User: Which surface does this minibinder cover on its target, a FeoA domain-containing protein from Desulfovibrionales?

Target: MGAYPLNHFPSGSKVTISSLNAGNGARSKLYAMGLTPGTSIEITSCGGGPCRMKVRNSELVLGQGLASKILAFSSE

Starting binder: GEVWVDDDGNIDLFYEADKGGKNYFHALNRKKFKSEEEIVERVREIFKDAPELSEKSKEEIVRAVREAWRQ

Folding the sequences together gives this model.
Amino acid sequence: MGAYPLNHFPSGSKVTISSLNAGNGARSKLYAMGLTPGTSIEITSCGGGPCRMKVRNSELVLGQGLASKILAFSSE
Amino acid sequence: GEVWVDDDGNIDLFYEADKGGKNYFHALNRKKFKSEEEIVERVREIFKDAPELSEKSKEEIVRAVREAWRQ
């Protein structure tokens, strides 16, 4: 199973973050919110609009431009 | 909210809602927009998914996006 952009996965997917290929400023913000390599998250929706996910105890809404730069693989 | 031009030349937009329980983060590629008004229109579409933002906050964000566009 390879790593795919976050916007590849259907709603409800549980994924493990592999890499964040965003610029340094964006990556720093994402890390501060807990979105780091090795972290497992649940994607609540990602069809056609922004990707919504639960990270720690917060909801994170990412535009498609950022979601496409974050690679993850499916978790069980 | 925070608006800045990142290392890739994108206009990054970050804002918090619901006392930090909901966070929004968008990176807008300036090369995909033909005009300042086009990128502002995209930002207003983004606001449709963030009903928690006041009109004052929305105006501040739009102003910051226009400034970032002009860089």

Reply: It covers an exposed strand edge and the neighboring helices. The binder's third strand and the loop before it form backbone hydrogen bonds with target E59, V61 and G63. Binder F25 sits among target A26, K29, L30, L62 and L66, while binder E2 forms a salt bridge with target K29. All structures here are computed models, so every binding outcome is a prediction rather than a measurement.

User: What happens in the first trial, with A27S in the binder's third strand?

Reply: It brings a large predicted gain and becomes the reference, the design that later replacements build on. Serine keeps alanine's contact with target L66. Elsewhere, binder W4 now meets target G25, and binder D6 touches target G23 and hydrogen bonds to the G25 backbone. The binder may settle differently, though the contact at position 27 does not explain why.

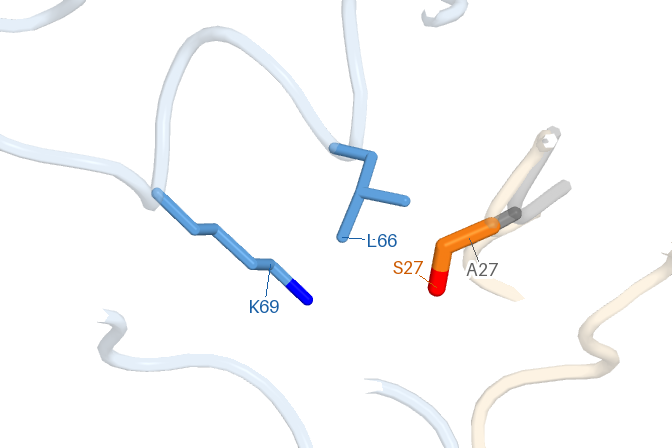
A27S beside target L66 and K69, with the old side chain gray, the new one orange and target residues blue. The close-ups each come from a single predicted structure, whose polar contacts are dashed; a bond that most other predictions lack is treated as absent in the text.

User: What about D6N in the first strand with D8Q in the following loop?

Reply: The predicted loss is large. Binder D6 hydrogen bonds to the backbone of target N24, G25 and A26, whereas asparagine only grazes target G23. Binder D8 bonds to the G23 backbone and forms a salt bridge with target K69; glutamine instead hydrogen bonds to K69 and the target N21 backbone. Negative charge plausibly suits both the lysine and the exposed amides at the start of a helix, but the two replacements are not separated.

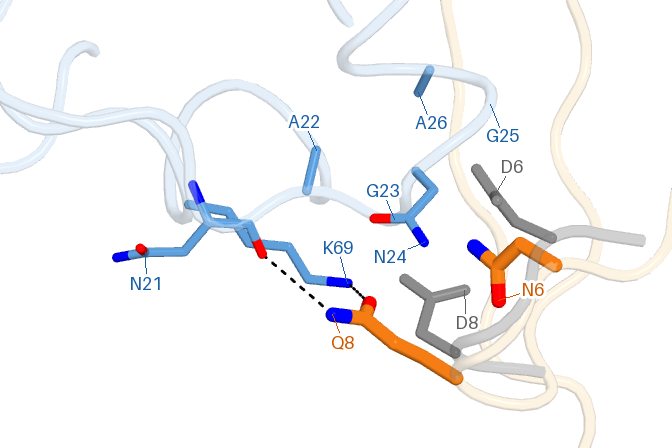
D6N and D8Q near target N21, G23, N24, G25, A26 and K69.

User: And K22V with H26Y, both in the third strand?

Reply: This pair gives a predicted gain and is carried forward. Valine keeps lysine's contact with target E59 while removing a positive charge near target R52. Tyrosine lies against target G63, as histidine does. Relief of repulsion is a reasonable inference, although either replacement could contribute.

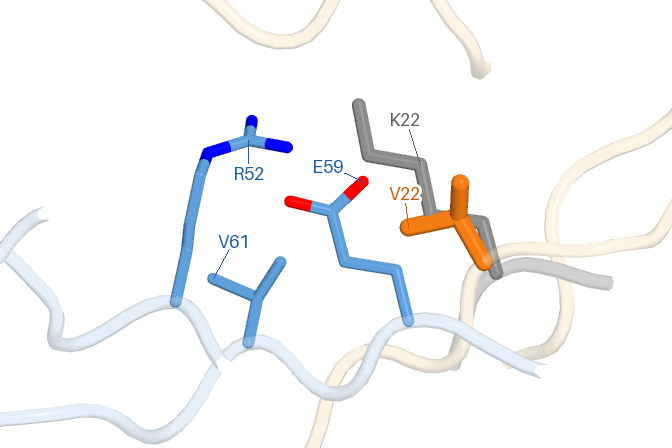
K22V with target R52, E59 and V61.

User: How do N23K and Y24A fare on that strand?

Reply: They produce a large predicted loss. Lysine preserves asparagine's contact with target M33 and its backbone pairing, but alanine hardly reaches target V61, where the tyrosine rests. Binder D6 also loses contacts with target G23 and G25.

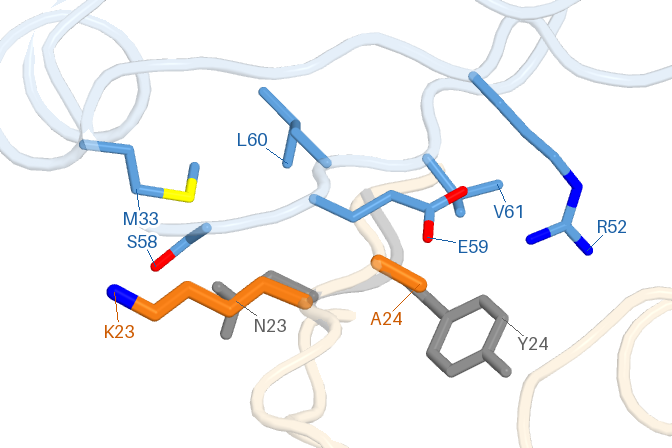
N23K and Y24A near target M33, S58, E59 and V61.

User: What does N23K do alone?

Reply: It gives a predicted loss, smaller than the pair's. Lysine adds a hydrogen bond to target S58, yet the same binder D6 contacts disappear. The comparison suggests that removing the ring of binder Y24 has a cost of its own, perhaps by uncovering hydrophobic target V61.

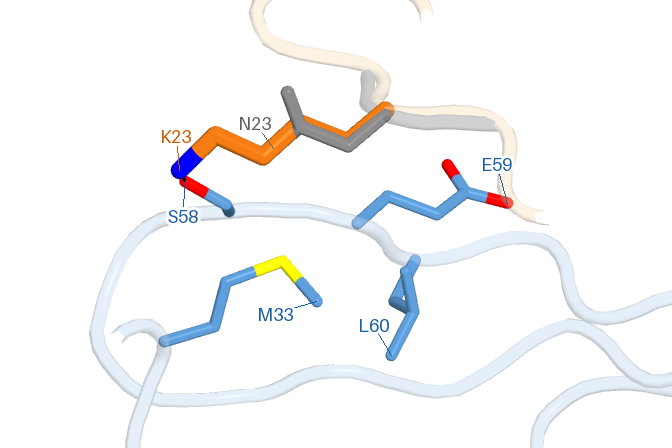
N23K beside target M33, S58, E59 and L60.

User: What follows from W4K in the first strand with F25V in the third?

Reply: A loss is predicted. Lysine gives up tryptophan's contact with target G25 and finds no stable partner. Valine keeps the strand pairing and touches target L30, M33, L60, L62 and L66, but lacks phenylalanine's reach to target A26 and K29. Binder D6 loses contacts too. Both replacements may leave that target helix less well covered.

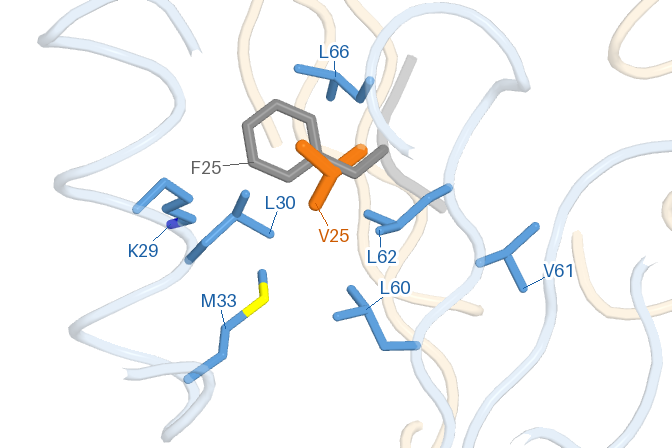
F25V among target K29, L30, M33, L60, L62 and L66.

User: How about N10D and F14L in the second strand?

Reply: The result is a predicted gain, making this the new reference. Asparagine only brushes target K69, whereas aspartate forms a salt bridge with it, and binder S27 now hydrogen bonds to the same lysine. Leucine retains phenylalanine's contacts with target K29 and M33. The added charge pairing may explain the gain, but this trial does not isolate it.

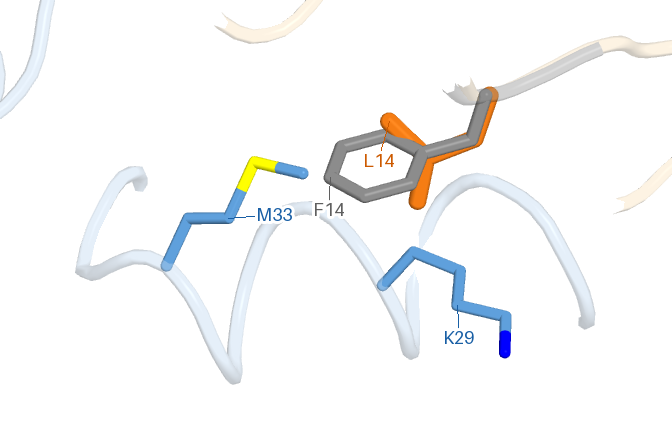
F14L against target K29 and M33.

User: And L13V in the second strand with A64K in the second helix?

Reply: Predicted binding is essentially unchanged, so the reference stays. Neither position has a lasting contact with the target before or after. The hydrogen bond from binder S27 to target K69 disappears, suggesting that it is dispensable here.

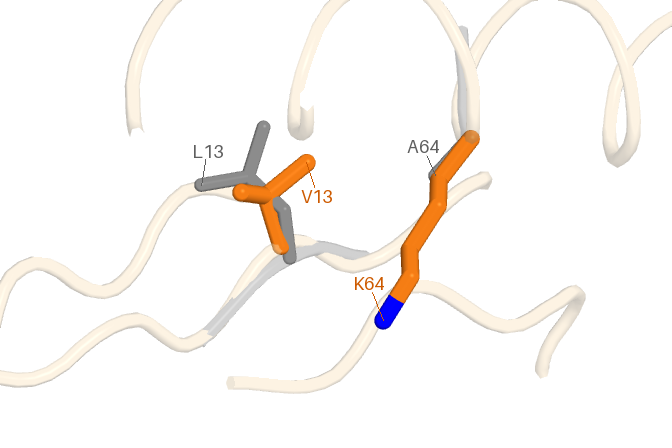
L13V and A64K on the binder, with no target residue near enough to draw.

User: What does D8E do in the loop?

Reply: It leads to a predicted loss. Glutamate keeps the charge but loses aspartate's backbone hydrogen bond to target G23 and its salt bridge with target K69. Binder W4 and D6 also shed contacts. The extra methylene probably puts the carboxylate out of position.

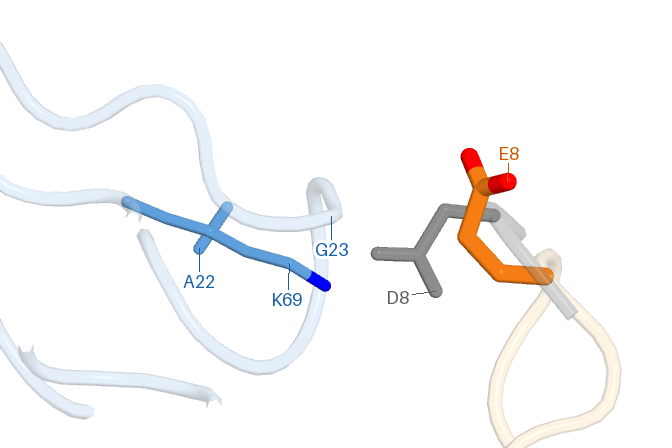
D8E near target A22, G23 and K69.

User: What about V22F in the third strand?

Reply: The prediction is a loss. Phenylalanine keeps valine's contact with target E59 and adds one with target V61, so the contacts do not explain the result.

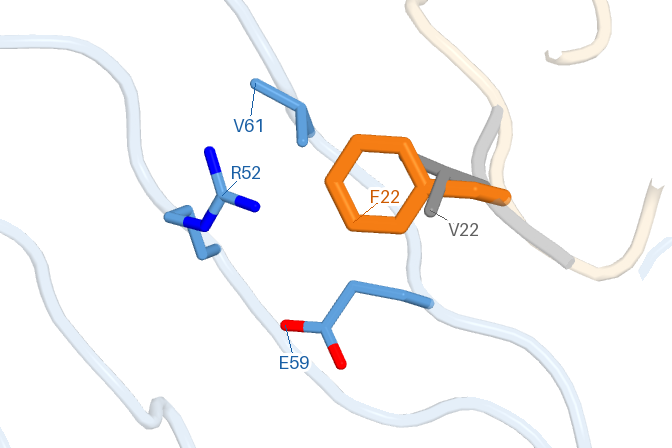
V22F beside target R52, E59 and V61.

User: How does W4E with F25W turn out?

Reply: A large predicted loss follows. Glutamate forms a salt bridge with target K29 but gives up tryptophan's packing against target G25, A26 and K29, and binder D6 loses contacts. At binder position 25, tryptophan touches the same residues as phenylalanine. Lost helix coverage or crowding by the larger ring could be responsible.

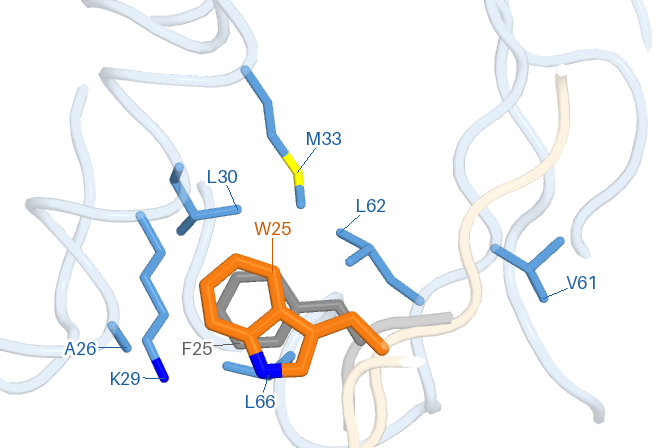
F25W among target A26, K29, L30, M33, L62 and L66.

User: And D7I in the loop with F25Y?

Reply: Together they cause a large predicted loss. Binder D7 hydrogen bonds to both the backbone and side chain of target N24, which isoleucine's side chain cannot do. Tyrosine keeps phenylalanine's neighbors except target M33, but brings a hydroxyl into a mostly nonpolar site. Either change may be costly, and binder W4 and D6 lose contacts as well.

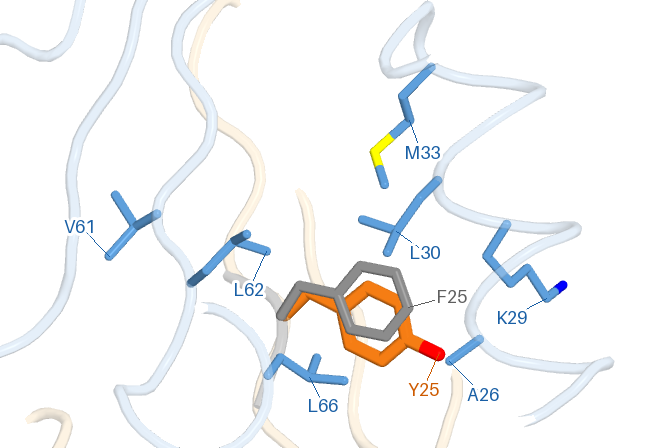
F25Y with target A26, K29, L30, M33, L62 and L66.

User: What happens with L14A in the second strand?

Reply: This trial shows a predicted loss. Leucine rests against target K29 and M33, while alanine only skims K29. Since phenylalanine also reaches both, the position seems to need enough hydrophobic bulk to span the gap to the helix.

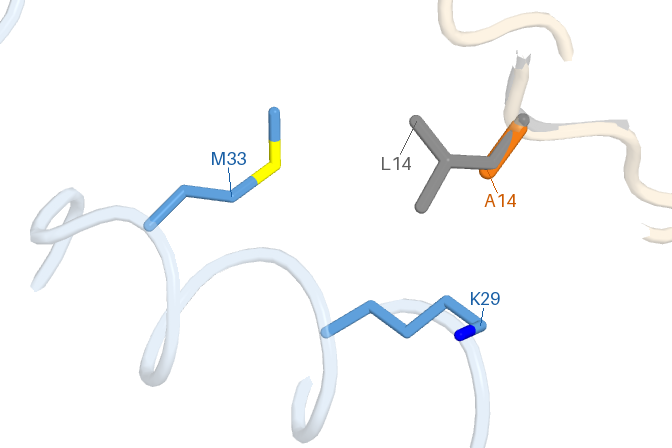
L14A facing target K29 and M33.

User: What about N23Y in the third strand?

Reply: The prediction stays about level, and the replacement is not kept. Tyrosine preserves the backbone pairing and the contact with target M33, and also touches target S58. Because this large residue is tolerated, lysine's earlier loss may reflect its charge more than its size.

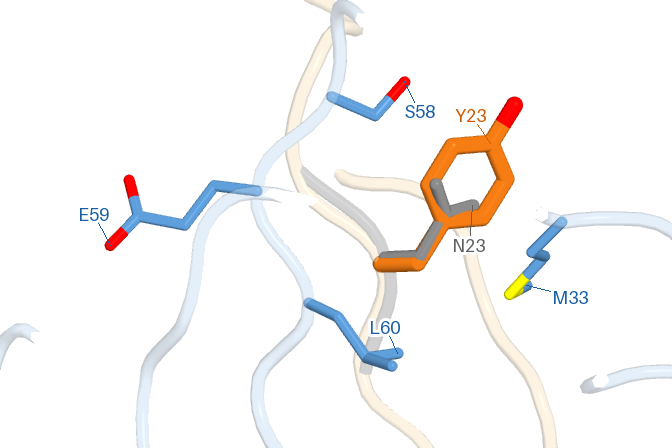
N23Y near target M33, S58, E59 and L60.

User: How does N23K fare when combined with F25K?

Reply: The predicted loss is large, and the binder cannot be placed reliably on the target, so its new contacts are unknown. In the reference, both positions pair with the target strand and binder F25 fills the hydrophobic site. Burying a charge there is probably costly, though N23K is also unfavorable alone.

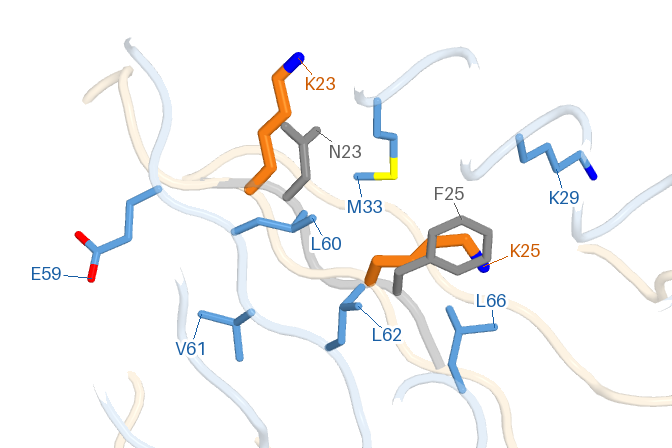
N23K and F25K with target K29, M33, E59, V61, L62 and L66.

User: And D6E in the first strand with S27P in the third?

Reply: These bring a large predicted loss. Glutamate still touches target G25 but lacks aspartate's hydrogen bonds to the backbone of target G25 and A26. Binder D7 also loses its bonds to target N24. Proline keeps serine's contact with target L66 but not its bond to target K69. Both the longer acid and proline's constrained backbone could disturb the fit.

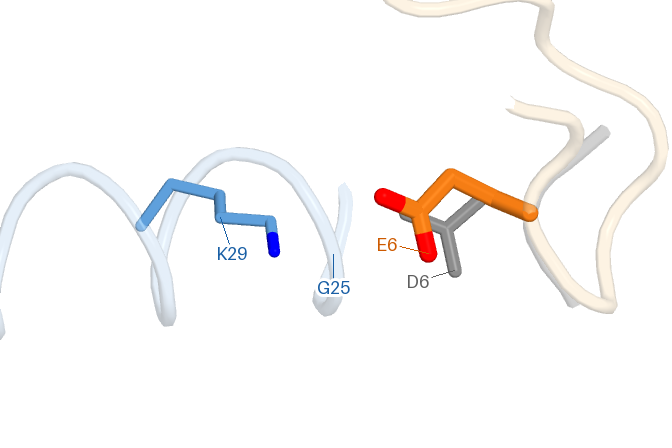
D6E near target G25 and K29, with the old binder laid onto the new pose.

User: What does E2D do in the first strand?

Reply: It makes no appreciable predicted difference, and the reference stands. Either acid forms a salt bridge with target K29, whose flexible side chain may accommodate both lengths.

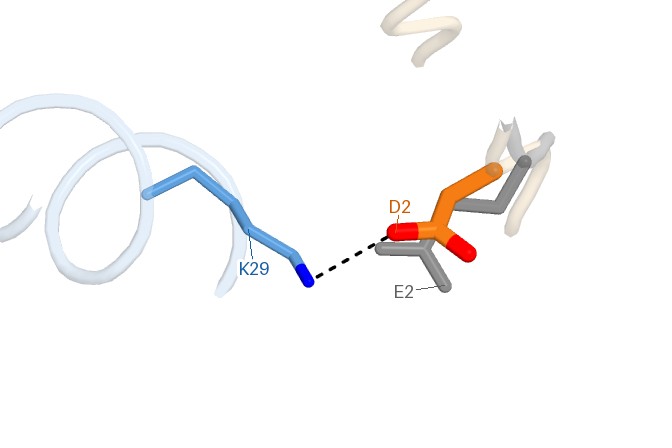
E2D beside target K29.

User: Which design comes out best overall?

Reply: The one carrying N10D, F14L, K22V, H26Y and A27S, with a large predicted gain over the start and a confidently modeled interface.

Final binder: GEVWVDDDGDIDLLYEADKGGVNYFYSLNRKKFKSEEEIVERVREIFKDAPELSEKSKEEIVRAVREAWRQ

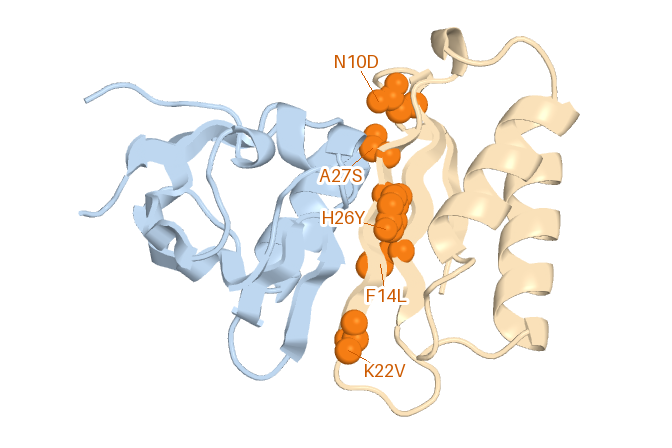
The whole final complex, with the target pale blue, the binder pale orange and side chains that differ from the start as orange spheres.

User: What does this target want from a binder?

Reply: The predictions favor a strand paired with the backbone of target E59, V61 and G63, with nonpolar side chains covering the surface alongside. Binder F25 fills the site around target L30, L62 and L66, binder Y24 covers target V61, and binder L14 reaches target K29 and M33. Serine is favored over alanine at binder position 27, as is the pair V22 and Y26 over the starting residues.

They also favor short acids at binder positions 6, 7 and 8, facing the target backbone from G23 to A26, with binder W4 lying on the adjoining helix. Binder D8 and D10 pair with target K69, and either acid at binder position 2 serves target K29.

On the binder, the predictions argue against lengthening D8, shrinking L14 to alanine, phenylalanine at 22 and lysine at 23. Every trial replacing W4, D6, D7, Y24 or F25 also gives a predicted loss, so these are best retained, although that evidence comes from paired replacements.